Target, a DUF600 domain-containing protein from Pseudoalteromonas: MNMYTTIDAIPQQLGQYLYQYIDQAWFEAELILEQTETTYDCWAYYFPMEAPLEQIDISVSDDIAALFKLLYDHGINSQPEQWQRVIFNIKPSGQFSINFEKDNDDDVDA

Starting binder, a nanobody: QVQLQESGGGLVQAGGSLRLSCAASGNTSGLHIMGWYRQAPGKEREFVAGILDDVTSYADSVKGRFTISRDNAKNTVYLQMNSLKPEDTAVYYCAARDKRLRKNYWGQGTQVTVSS

The site is a stretch of target strands and adjoining loops, where Phe27, Phe47, Met49, Pro52 and Leu53 offer nonpolar surface and Glu28, Arg85, Lys91 and Glu101 supply charge. The nanobody meets it with all three CDR loops and part of its framework. Numbering runs sequentially along each chain and follows no antibody scheme. All structures and binding effects here are model predictions, so experiments might show something different.

Step 1. R102L with N104L seems to diminish predicted affinity. In the binder's CDR3, Arg102 forms a salt bridge with target Glu101, while Asn104 rests against target Leu53 and hydrogen-bonds to its backbone. Leucine can make neither polar link, which may explain the loss, though the variant cannot be placed reliably. The starting sequence remains the working design.

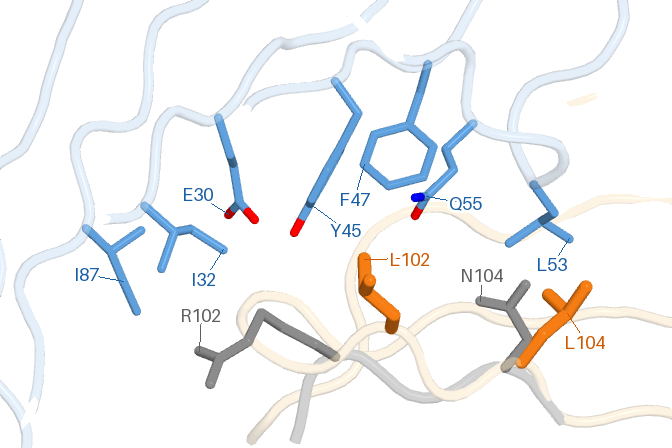
R102L and N104L laid onto the earlier pose near target Ile32, Tyr45 and Leu53, with old side chains gray, new ones orange and target residues blue. These views use one predicted model apiece and draw its polar contacts as dashes; a bond that most other predictions lack is treated as absent in the text.

Step 2. Swapping in L52D and R102Y is expected to leave a weaker binder. Leu52 in CDR2 lies against target Phe27 and Glu28. Aspartate brings less nonpolar surface there, and tyrosine cannot keep the charge pair that Arg102 makes. With no trustworthy pose, I cannot separate the two effects.

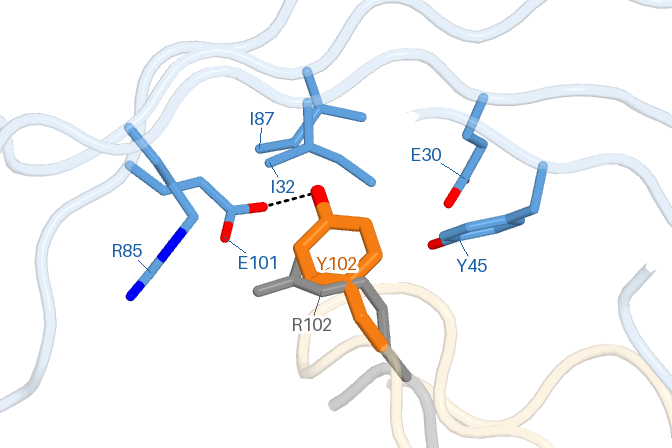
R102Y beside target Ile32, Tyr45, Arg85 and Glu101.

Step 3. My read on D53E with R100K is probably no real difference in predicted affinity. Binder Glu53 keeps the salt bridge that Asp53 makes to target Lys91, and binder position 100 only grazes the target with either side chain. Both changes preserve charge, which likely explains the tolerance, although binder Ala95 slips off target Leu53. Neither is kept.

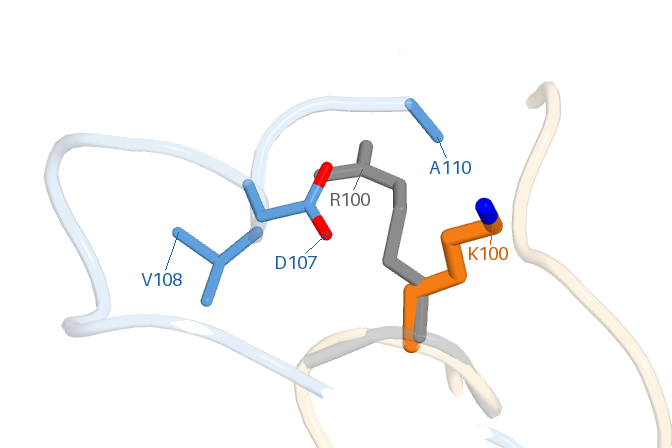
R100K near target Asp107, Val108 and Ala110.

Step 4. When V55W and R102H go into the binder, computed affinity falls. Val55 in CDR2 sits against target Phe27 and Met49, where tryptophan may be too bulky. Histidine is shorter than arginine and mostly neutral, so it is a poor partner for target Glu101. Both explanations are tentative because the pose is uncertain.

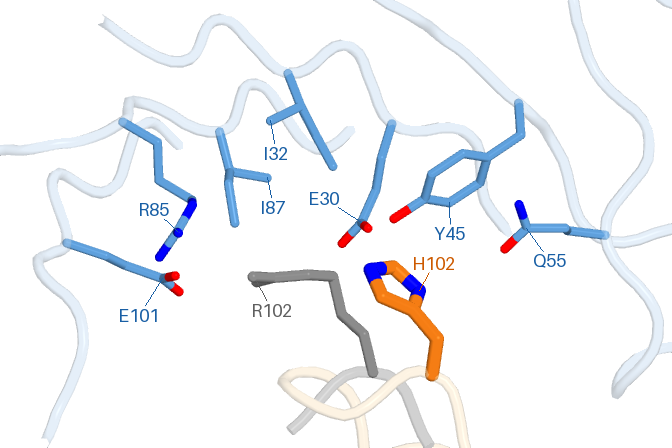
R102H near target Ile32, Arg85, Ile87 and Glu101.

Step 5. The predicted outcome of R97Y with K99R is a large gain in binding. In CDR3, Arg97 lies on target Phe47 and Leu53. Tyr97 keeps the Phe47 contact, leans on target Glu30 and hydrogen-bonds to both Glu30 and Tyr45. Where Lys99 only brushes the surface, Arg99 forms a salt bridge with Glu30 and rests on target Asn89. Elsewhere, framework Tyr37 picks up target Leu53 and Glu54, and binder Asn104 bonds to target Gln55.

A ring tipped with a hydroxyl seems well matched to this mixed aromatic and polar patch, though the two changes share the credit. This becomes the working design.

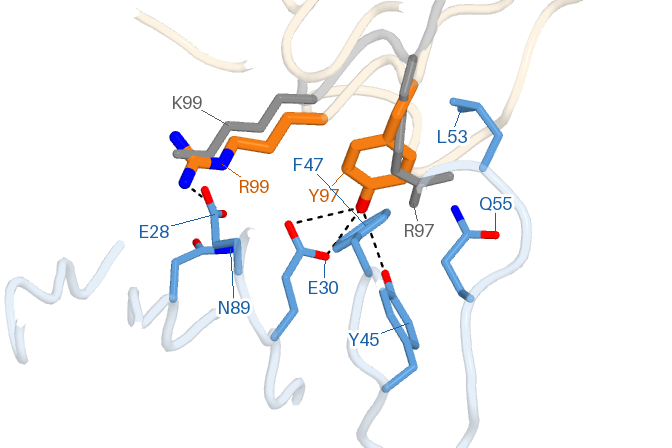
R97Y and K99R among target Glu30, Tyr45, Phe47 and Asn89.

Step 6. R99T with R102F seems to diminish modelled affinity sharply. The changes remove both the new salt bridge to target Glu30 and the one to target Glu101. No dependable pose emerges, but leaving two acidic groups without their partners is a plausible cause.

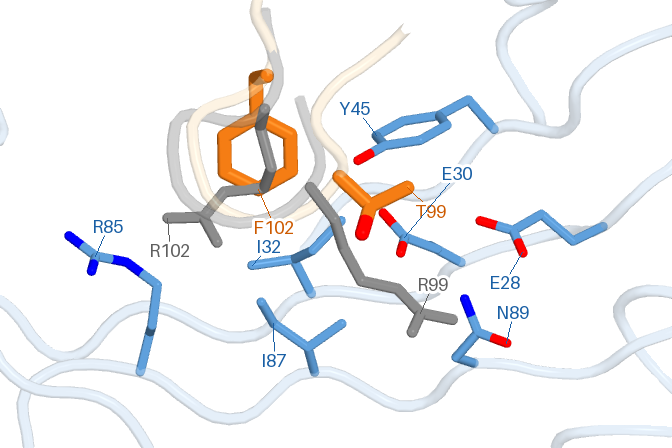
R99T and R102F near target Glu30, Ile32, Arg85 and Asn89.

Step 7. Swapping in R100K and R102Y is predicted to leave a much weaker binder. In this working design Arg100 pairs with target Asp107, whereas Lys100 finds no lasting contact. Arg102 rests on target Ile32 and pairs with Glu101, while Tyr102 merely skims the area. Binder Asp53, Tyr97 and Asn104 each lose a polar link too. R100K was part of a harmless pair in step 3, so I suspect the tyrosine, though Arg100 now has more to lose.

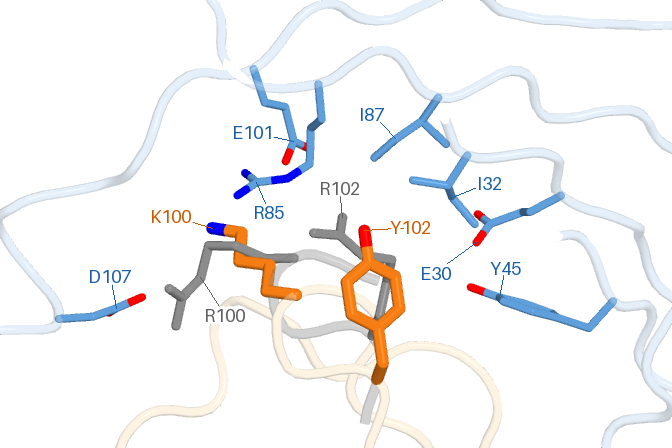
R100K and R102Y near target Ile32, Arg85, Glu101 and Asp107.

Step 8. My read on S57K with R100N is probably a large loss in predicted affinity. Ser57 in CDR2 touches target Phe27 and Met49 and hydrogen-bonds to the Met49 backbone. Lys57 keeps only the nonpolar contact with Met49, perhaps because it is too long for that close bond. Asn100 gives up the salt bridge to target Asp107. Binder Tyr37 also loses its bond to target Glu54, and Leu52 comes off target Glu28.

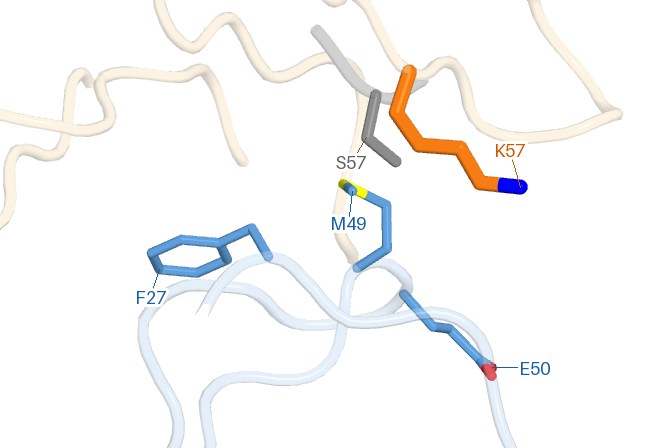
S57K beside target Phe27, Met49 and Glu50.

Step 9. When L52D and R102Y are tried again, now on the current working design, computed affinity falls steeply. Binder Asp52 holds target Phe27 but not Glu28, and Tyr102 trades the bridge to target Glu101 for glancing contacts. Binder His32, Tyr37 and Val55 lose contacts as well. Arg102 sits close to target Arg85, a like charge, yet every neutral replacement has come with a loss. I infer that its salt bridge outweighs that repulsion.

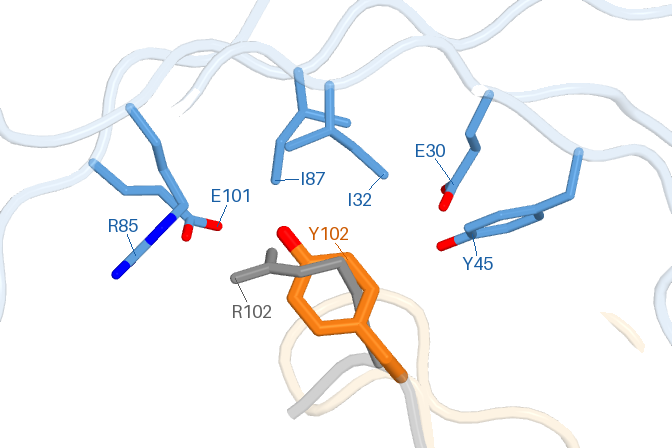
R102Y among target Ile32, Tyr45, Arg85 and Glu101.

Step 10. The predicted outcome of H32G with L52D is a gain in binding. His32 in CDR1 rests on target Glu28 and hydrogen-bonds to it, while Gly32 hardly reaches it. Binder Asp52 retains the leucine's contacts with target Phe27 and Glu28, but puts two negative charges close together. Binder Ile33 and Arg99 now settle against Glu28, with Arg99 forming a salt bridge to it despite nearing target Lys91. The bond from binder Asn104 to target Gln55 disappears.

The changed residues' own contacts do not explain the gain. Removing the histidine may make room for Arg99, whose charge could offset the two acids. L52D accompanied losses in steps 2 and 9, so its effect cannot be judged apart from its partner. Both changes enter the working design.

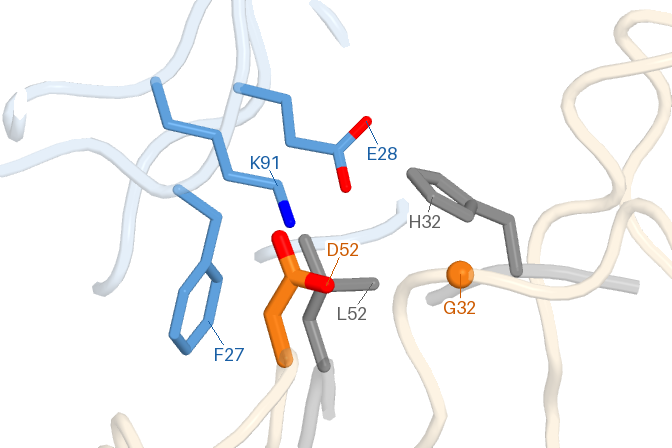
H32G and L52D near target Phe27, Glu28 and Lys91.

Step 11. D52R with T56R seems to diminish predicted affinity greatly. Binder Arg52 replaces the repulsion with a salt bridge to target Glu28, but it also lies near target Lys91, and binder Arg99 no longer rests on Glu28. Position 56 in CDR2 only grazes target Phe27 before and after. The arginines may be competing for one acid in a spot that is already positive enough.

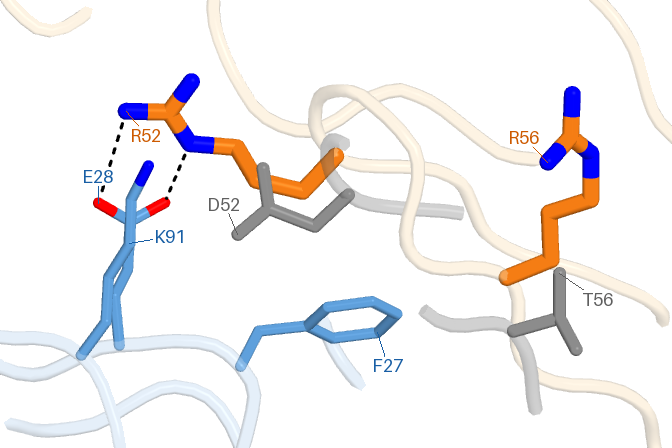
D52R and T56R near target Phe27, Glu28 and Lys91.

Step 12. Swapping in G50S and A95V is expected to leave a far weaker binder. Gly50 in CDR2 just brushes target Phe27, and Ala95 at the base of CDR3 lies against target Leu53. Both changes add bulk where there may be little room, although the variant has no reliable pose in which to check for crowding.

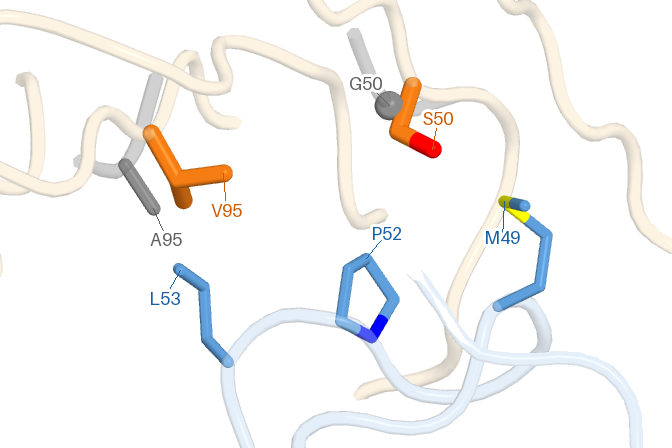
G50S and A95V near target Met49, Pro52 and Leu53.

Step 13. My read on D53Q with S57Y is probably a large drop in modelled affinity. Glutamine lacks the charge that lets binder Asp53, or the glutamate of step 3, pair with target Lys91. Tyrosine puts a large ring where Ser57 bonds to the backbone of target Met49. The pose is unresolved, and either change could be responsible.

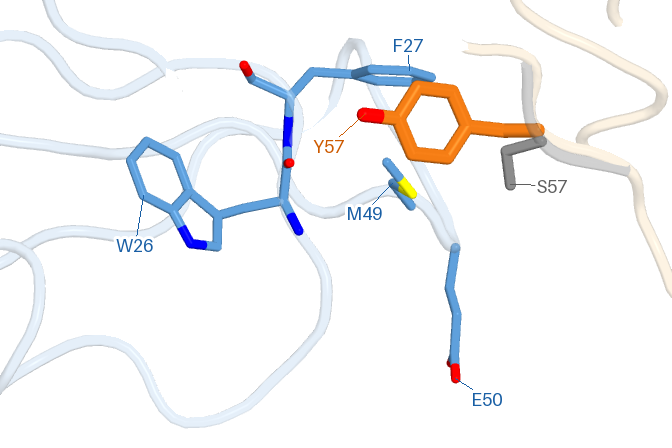
S57Y laid onto the earlier pose near target Trp26, Phe27, Met49 and Glu50.

Step 14. When D52E and Y97F go in, predicted affinity falls. Binder Glu52 still touches target Phe27 and still faces the like charge of Glu28, but no longer rests against that residue. Phe97 stays on target Phe47, losing its contact with Glu30 and the hydrogen bonds to Glu30 and Tyr45. Framework Trp106 also leaves target Leu53. The missing hydroxyl is a likely contributor.

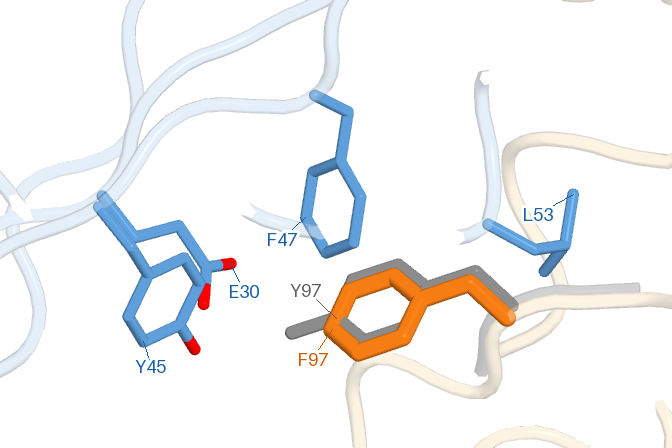
Y97F beside target Glu30, Tyr45, Phe47 and Leu53.

Step 15. The computed outcome of D52I with Y97H is a large loss of binding. Binder Ile52 keeps contact with target Phe27 and Glu28 without the repulsion, and binder Ile33 gains target Pro52. His97, however, holds only target Phe47. Histidine can form hydrogen bonds, but it is probably too short to make those of the tyrosine.

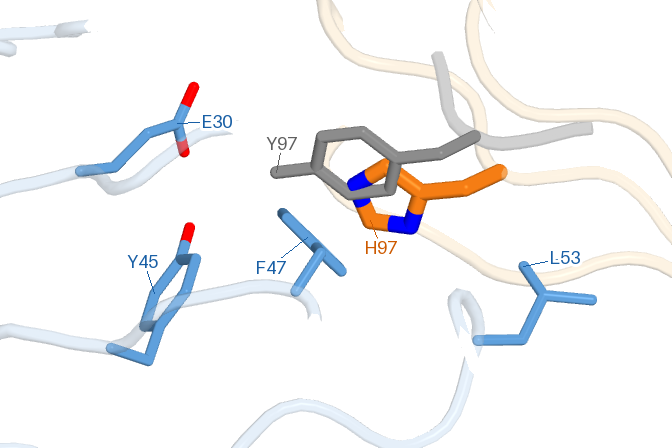
Y97H beside target Glu30, Tyr45, Phe47 and Leu53.

Step 16. S57V with R99P seems to diminish predicted affinity severely. Valine lacks the hydroxyl that binder Ser57 offers the backbone of target Met49. Proline removes the salt bridge from binder Arg99 to target Glu28 and may distort CDR3. These are inferences from the old contacts, since the variant cannot be positioned with confidence.

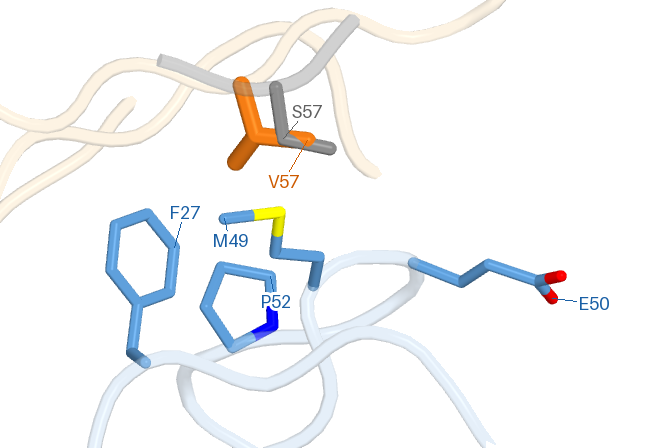
S57V near target Phe27, Met49, Glu50 and Pro52.

Step 17. Swapping in T56V and Y97F is predicted to leave a weaker binder. Binder Val56, like the threonine, scarcely meets target Phe27. Phe97 keeps its ring against target Glu30 and Phe47 but loses both hydrogen bonds. With so little else altered, this is the clearest hint that the hydroxyl matters, though T56V could contribute.

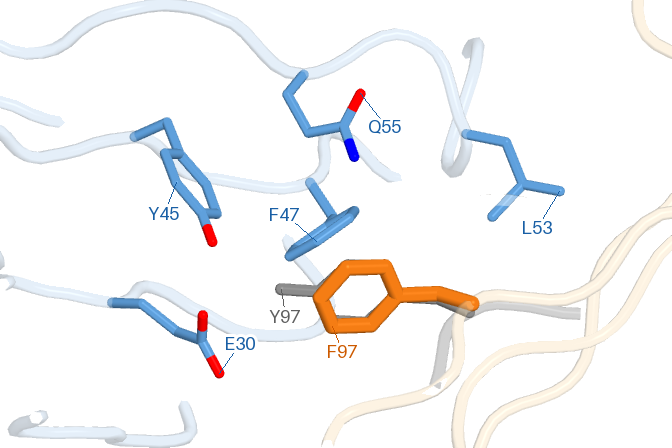
Y97F among target Glu30, Tyr45, Phe47 and Gln55.

Step 18. My read on D52Y with N104Q is probably a heavy loss in computed affinity. Tyrosine may crowd the spot where binder Asp52 meets target Phe27 and Glu28. Glutamine keeps the amide of binder Asn104, but its extra length may spoil the bond to the backbone of target Leu53. No convincing pose is available to settle the matter.

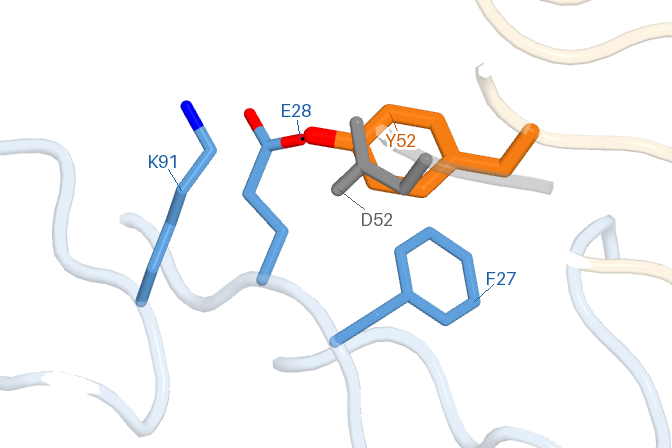
D52Y near target Phe27, Glu28 and Lys91.

The best design overall is the one from step 10, carrying H32G, L52D, R97Y and K99R. It is predicted to bind far better than the start, and its interface is modelled with confidence.

Final sequence: QVQLQESGGGLVQAGGSLRLSCAASGNTSGLGIMGWYRQAPGKEREFVAGIDDDVTSYADSVKGRFTISRDNAKNTVYLQMNSLKPEDTAVYYCAAYDRRLRKNYWGQGTQVTVSS

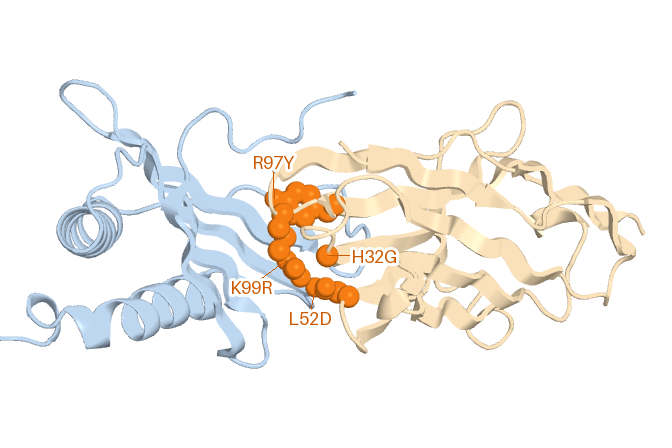
The whole final complex, with the target pale blue, the binder pale orange and side chains that differ from the start as orange spheres.

Every step changes two residues, so preferences at single positions remain inferences. In CDR3, the predictions favor tyrosine at 97, with its ring on target Phe47 and its hydroxyl reaching Glu30 and Tyr45. They favor arginine at 99 and 102, to pair with target Glu28 and Glu101. Target Leu53 is held by binder Tyr37, Ala95, Asn104 and Trp106, with Tyr37 and Asn104 also bonding to its backbone.

In CDR2, the predictions favor an acid at 53 for target Lys91 and a small hydrogen-bonding serine at 57 for the backbone of target Met49. Binder Ile33 and Val55 help cover target Phe27, and framework Phe47 lies on target Glu50 and Pro52. Around target Glu28, glycine at 32 and aspartate at 52 are favored as a pair.

The changes to avoid, on these predictions, are removing the charge at binder positions 53, 99 or 102, losing the hydroxyl at 57 or 97, placing arginine or tyrosine at 52, and adding bulk at 50, 55, 95 or 104.